# Editing a minibinder against a nuclear transport factor 2 family protein

Our target is a nuclear transport factor 2 family protein from Actinokineospora.

Target sequence: MTEINTLIQRWATAEAAGDLPALQEITTPDFTAVGPVGFVLSRDQWLDRYRTGALRTDSITVDDLAVRDHGDTAVAIGRHTMTLAYQGNPTSGEFRVTHLLHRDGHRWRLAGQHLSQIRVPDRARAAQP

Starting binder: QISKKELIEEAHKDSKDVVRRFNGGLNGDTDEFFEEIFKEYFEDIADKMTFDELVKLYNYFIMLLLL

Co-folded model of the target and the binder:
């Protein structure tokens, strides 16, 4: 529907394809990602996840996307369901993801990403006293 | 056949390598932060989980480190 909705779908498709040129094109040079346990990745570290071939993102589905457009900046918050494999070991998860966006007069790019977990595995039950 | 203890030791080694390779911490000491998370995520609850549950939890944990 909006340019920003289309960009988030481009991001999800590029991740699921391991498409580093596309991921580079849609992010700002100073893009940073904050992972769900609190590690912070630079753009180069974030891109490097796919270089060895050990990580494969199989799908990212984005639901409930809410966009707040402030002209040259925007915030997009969505519910992401992800399936991926590391070294052939599959797993999936659900996250509330905030994307920070910047427009340089011509097009929107992702400037930041922050994930928070929605559904934690049964670890929480095992941790109960 | 490996034990839960051996699984946790291998998981610690492998996930620490992932953090050092792909997660340069911008906020504090990456090694110390990793050790706190690994302890909370696995070591504190391992006695309450089966071996298969720990394997699945480890695969999920690796995903968290890579996102």
């Amino acid at each position: 529907m909006t340019e920003i909705n289309t960009l988030i779908q481009r991001w999800a498709t590029a991740e699921a394809a391991g498409d580093l040129p596309a991921l580079q094109e849609i992010t700002t040079p100073d893009f940073t990602a904050v992972g769900p346990v609190g590690f912070v990745l630079s753009r180069d570290q974030w891109l490097d996840r796919y270089r060895t071939g050990a990580l494969r993102t199989d799908s990212i589905t984005v639901d409930d996307l809410a966009v707040r457009d402030h002209g040259d900046t925007a915030v997009a918050i969505g519910r992401h369901t992800m399936t991926l494999a590391y070294q052939g070991n599959p797993t999936s998860g659900e996250f509330r993801v905030t994307h920070l966006l910047h427009r340089d007069g011509h097009r929107w790019r992702l400037a930041g990403q922050h994930l928070s977990q929605i559904r934690v595995p049964d670890r929480a039950r095992a941790a109960q006293p | 056949q490996i034990s839960k203890k051996e699984l946790i030791e291998e998981a610690h080694k492998d996930s620490k390598d992932v953090v050092r390779r792909f997660n340069g911490g911008l906020n504090g000491d990456t090694d110390e932060f990793f050790e706190e998370i690994f302890k909370e995520y696995f070591e504190d609850i391992a006695d309450k989980m089966t071996f298969d549950e720990l394997v699945k939890l480890y695969n999920y944990f690796i995903m968290l480190l890579l996102l």

Every complex here is a computed structure, and every effect on binding is inferred from those models rather than measured.

## F22Y+Y41E

Carrying F22Y+Y41E, the binder is predicted to attach more firmly than the starting design. On its first helix, F22 lies against target D48 and R49, whereas Y22 keeps R49 and reaches Y86. On its second, Y41 only grazes target Q117 and R123, whereas E41 rests on V37 and forms a salt bridge with R123. Pairing opposite charges plausibly helps, though we cannot divide the credit. This mutant becomes our baseline.

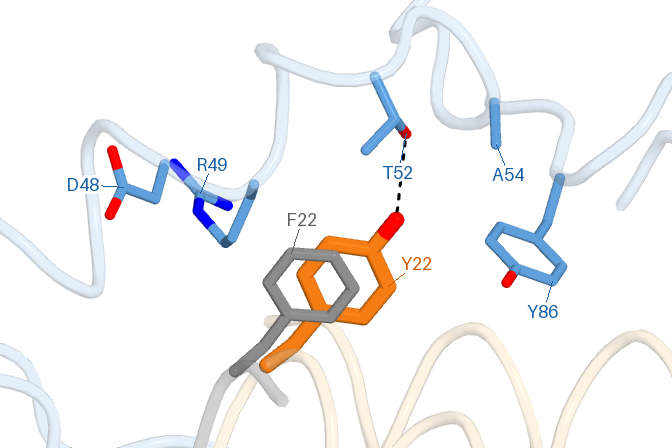
F22Y near target D48, R49 and Y86, with the old side chain gray, the new one orange and target residues blue. Each close-up shows one of several predicted models, with close polar atoms joined by dashes; only those that persist from model to model count as bonds in the text.

## V19I+T30I

With V19I+T30I in place, the target is predicted to be engaged worse than by the baseline. Binder position 19 meets target F39 either way, and I30 leans on that ring more than threonine does. Meanwhile, binder N23 loses F39 and Y22 loses target Y86. Perhaps the added bulk unsettles its neighbours. We keep the baseline.

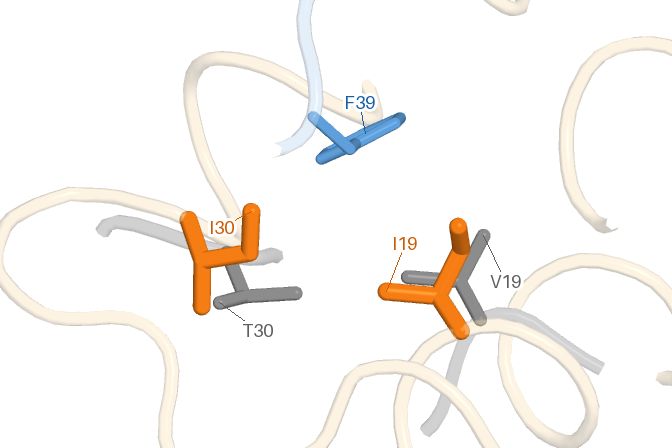
V19I and T30I beside target F39.

## E41Y+Y60S

Engineered into the baseline, E41Y+Y60S greatly loosens predicted binding. Restoring tyrosine at 41 keeps the contact with target V37 but forfeits the R123 salt bridge. On the binder's third helix, Y60 hydrogen-bonds to target Q117 and lies against R123, while the short serine merely brushes T91. Two polar links vanish together, which may explain the size of the drop.

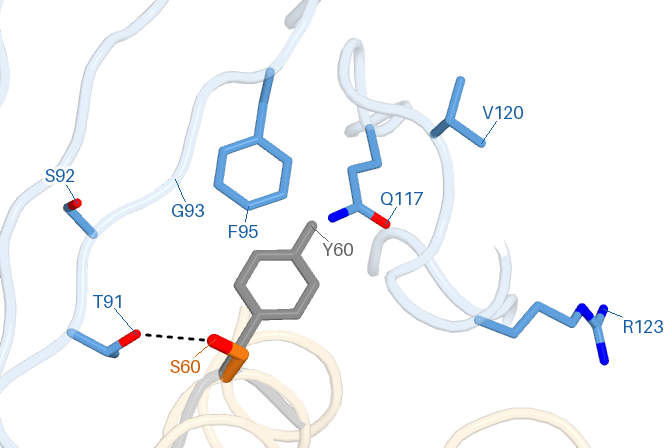
Y60S among target T91, Q117 and R123.

## N59Q+L64Q

Carrying N59Q+L64Q, the binder is expected to attach far less firmly. Q59 turns a faint contact with target N89 into a closer one. Binder L64, however, nestles among target P36, V37, F95 and Q117, and glutamine retains only P36 and V37. A polar amide probably suits this largely hydrophobic patch poorly.

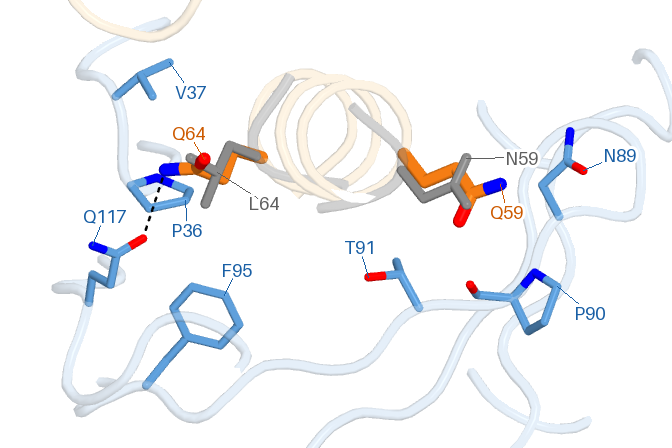
N59Q and L64Q with target P36, V37, N89, F95 and Q117.

## N27L+M63H

With N27L+M63H in place, the modelled engagement is far worse than the baseline's. In a binder loop, L27 finds target F39, where asparagine has no lasting partner. Binder M63 stretches across target L84, T91, S92, G93 and F95. Histidine lets go of the last three, turning toward A85 and hydrogen-bonding to the backbone of Y86. These new contacts seem a poor trade for methionine's hydrophobic fit.

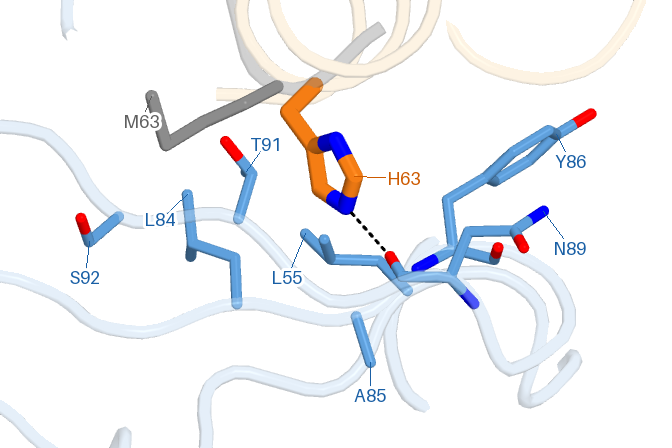
M63H near target L84, A85, Y86, T91 and S92.

## M63E+L64I

Engineered into the baseline, M63E+L64I sharply weakens predicted binding. Like histidine, E63 abandons target S92, G93 and F95, here while hydrogen-bonding to T91 and the Y86 backbone. I64 keeps target P36, V37 and F95 but loses Q117. Binder V18 and Y22 also leave target Y86. Again, extra hydrogen bonds fail to rescue the design, perhaps because a charge sits badly beside target L84.

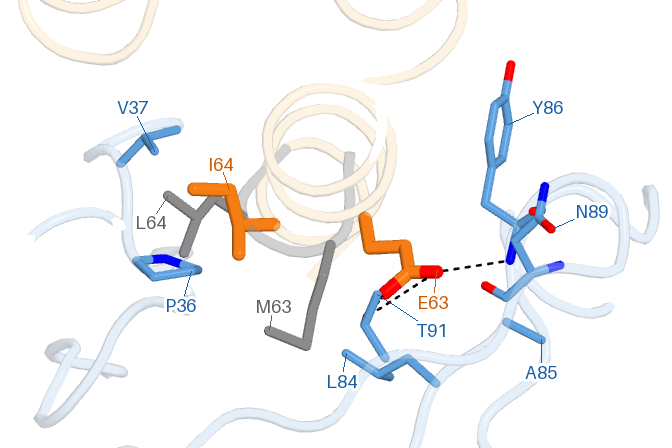
M63E and L64I with target P36, V37, L84, Y86 and T91.

## Y22L+Y60E

Carrying Y22L+Y60E, the binder is predicted to hold on far less firmly. L22 keeps target R49 and makes a backbone hydrogen bond to Q45, but misses Y86. E60 gives up the hydrogen bond to target Q117 and only skims T91 and R123. Both replacements of Y60 thus accompany large losses, suggesting that its long reach matters, though neither is tested alone.

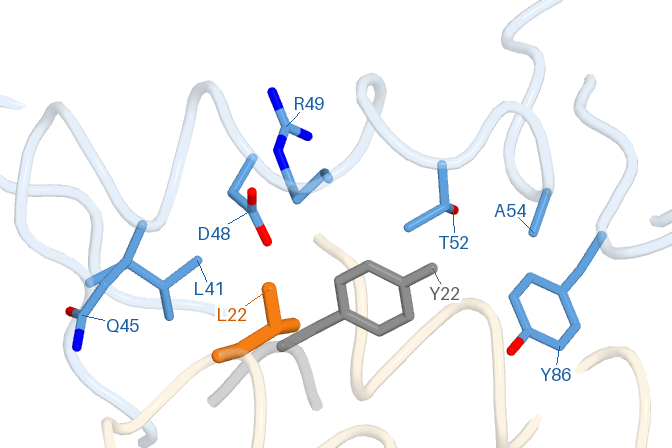
Y22L near target Q45, R49 and Y86.

## E40R+I45L

With E40R+I45L in place, the target is predicted to be engaged better than by the baseline. Both edits lie on the binder's second helix. R40 brushes target V37, where glutamate has no steady partner. L45 settles against target R123, where isoleucine only grazes A127. Elsewhere, binder R21 forms a salt bridge with target D48, I37 meets F39, and Y60 meets S92. The gain may come from how the whole binder sits. We carry both edits forward as the new baseline.

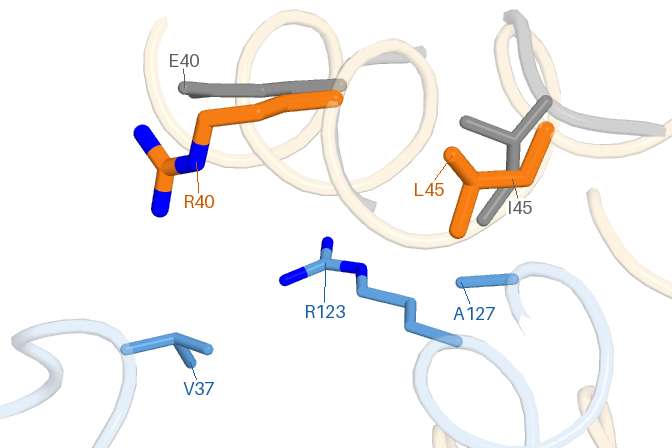
E40R and I45L with target V37, R123 and A127.

## R21K+L26A

Engineered into this baseline, R21K+L26A roughly preserves predicted binding. K21 loses the salt bridge with target D48 and just reaches T52. Loop position 26 swaps a faint contact with target F39 for one with Q45. The D48 bridge therefore looks dispensable. With no clear gain, the baseline stays.

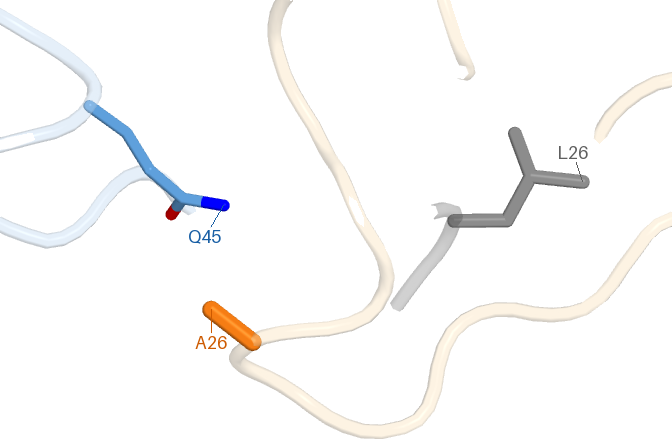
L26A near target Q45, with the old binder laid onto the new pose.

## L45Y+K56M

Carrying L45Y+K56M, the binder is expected to attach with about equal firmness. Y45 drops leucine's contact with target R123, and M56 drops lysine's slight touch on D122. Neither finds a steady partner, so those contacts apparently contribute little. We leave both edits behind.

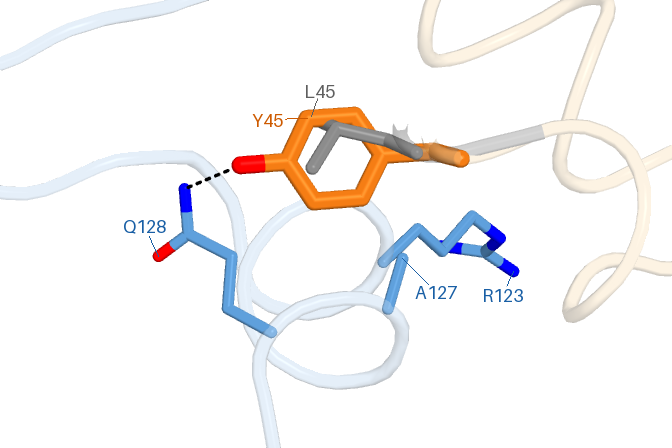
L45Y near target R123, A127 and Q128.

## R21Y+I62E

With R21Y+I62E in place, predicted engagement falls below the baseline's. Y21 exchanges the bridge to target D48 for contact with T52. E62 still meets target Y86, but puts a charge against a ring that had a hydrophobic partner. Since the bridge was lost harmlessly with lysine, E62 is a reasonable suspect, though binder I37 also leaves target F39 and Y60 leaves S92.

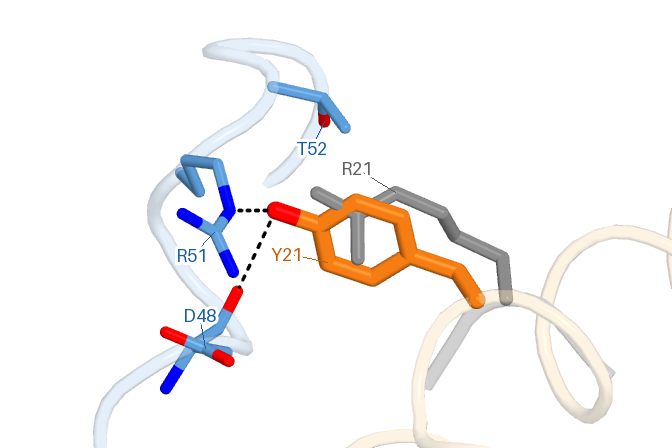
R21Y beside target D48, R51 and T52.

## F33I+M63I

Engineered into the baseline, F33I+M63I leaves predicted binding about the same. I33 keeps target F39 but loses G38, and I63 retains only target L84 and T91. Notice that histidine and glutamate at 63 also lose S92, G93 and F95, yet their mutants fare far worse. Staying hydrophobic may matter more here than matching methionine's reach. The baseline stands.

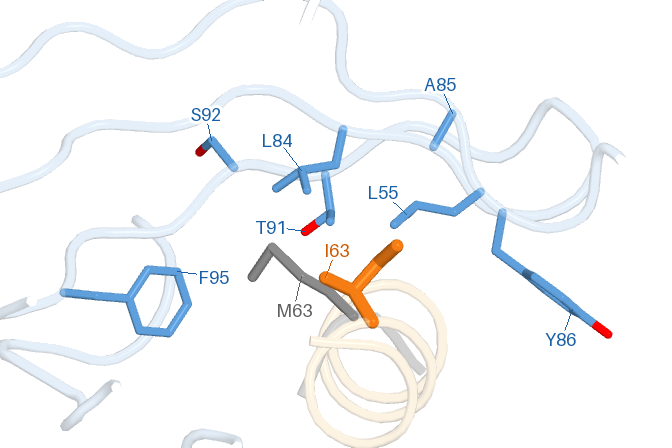
M63I among target L84, T91, S92 and F95.

## E41R+K56L

Carrying E41R+K56L, the binder is predicted to attach far less firmly. R41 loses both target V37 and the R123 salt bridge, while L56 trades a light touch on D122 for others on T91 and A127. Position 56 has already tolerated methionine, so suspicion falls on the charge reversal near target R123.

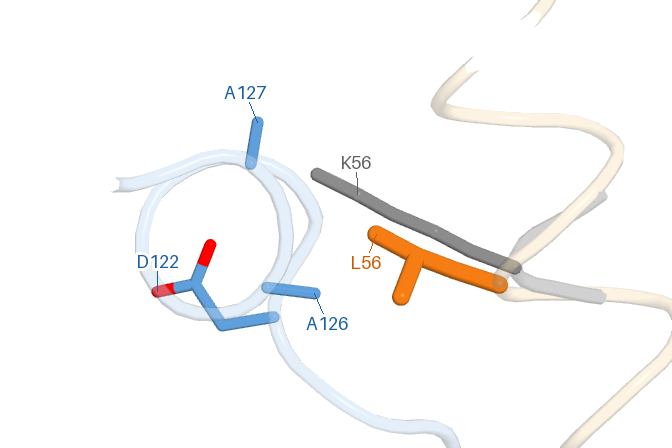
K56L near target D122, A126 and A127.

## F33M+L65I

With F33M+L65I in place, the target is predicted to be engaged about as well as by the baseline. M33 covers target G38 and F39 as phenylalanine does, and I65 keeps leucine's contact with F39. Binder R21 again loses target D48 without evident cost. These hydrophobic swaps seem tolerated, but we do not carry them forward.

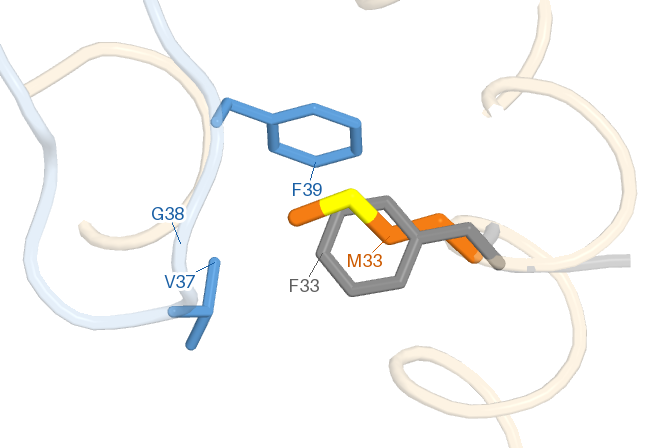
F33M beside target V37, G38 and F39.

## R40L+E41K

Engineered into the baseline, R40L+E41K loosens predicted binding. L40 gives up arginine's faint contact with target V37. K41 still rests on V37, but its positive charge cannot pair with target R123. That is consistent with a preference for an acid at 41.

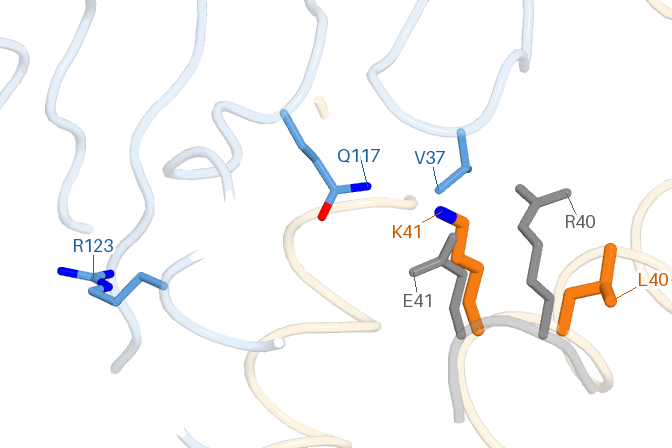
R40L and E41K with target V37, Q117 and R123.

## E41G+L45H

Carrying E41G+L45H, the binder is expected to attach less firmly. Neither new residue keeps a steady contact, so target R123 loses both E41 and L45. Because the L45Y mutant sheds its contact without harm, glycine is the likelier cause. It removes the salt bridge and also tends to destabilize helices.

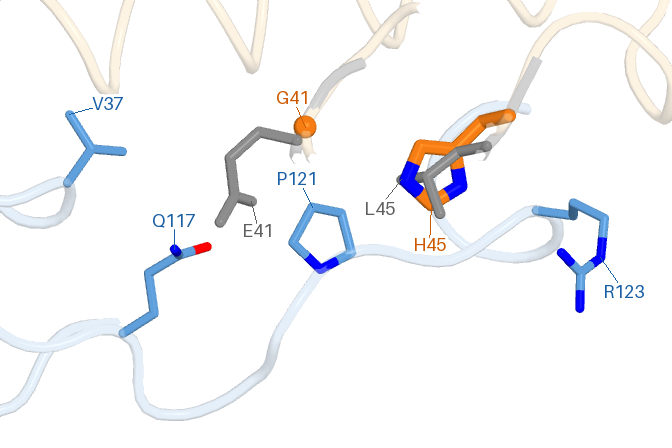
E41G and L45H near target V37, Q117, P121 and R123.

## N23T+L65Y

With N23T+L65Y in place, the modelled engagement is worse than the baseline's. Both positions keep target F39, and Y65 adds V37. Binder M63 loses target G93 and R21 loses D48, but comparable losses are tolerated in other mutants, so the contacts offer no clear explanation.

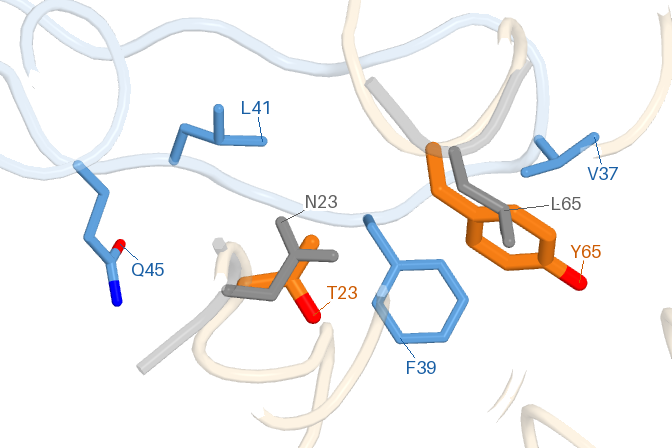
N23T and L65Y with target V37, F39, L41 and Q45.

## The final design

Our best design carries F22Y+E40R+Y41E+I45L. Its interface is confidently modelled, and it is predicted to bind far better than the starting binder.

Final sequence: QISKKELIEEAHKDSKDVVRRYNGGLNGDTDEFFEEIFKREFEDLADKMTFDELVKLYNYFIMLLLL

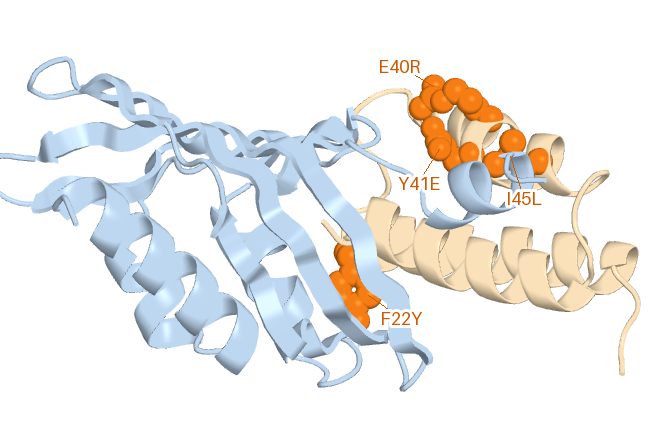
The final complex, with the target pale blue, the binder pale orange and the side chains changed from the start as orange spheres.

## What this target wants

Since the edits come in pairs, lessons about single positions remain inferences. The predictions favor a hydrophobic end to the binder's third helix, with methionine or isoleucine at 63 against target L84 and T91, and leucine at 64 among P36, V37 and F95. The unedited binder residue L67 shares target P36 and F95.

Around target F39, the models favor binder V19, N23, I37 and hydrophobic residues at 33 and 65, with no benefit seen from added bulk. Target Y86 appears well served by binder Y22 and I62.

Among polar contacts, the predictions favor binder E41 paired with target R123, and binder Y60 hydrogen-bonded to target Q117. The bridge from binder R21 to target D48 looks optional, and binder 45 and 56 seem to allow some variety. The models argue against a positive charge or glycine at 41, replacing Y60 with a shorter polar residue, and polar or charged side chains at 62, 63 and 64, even when they add hydrogen bonds.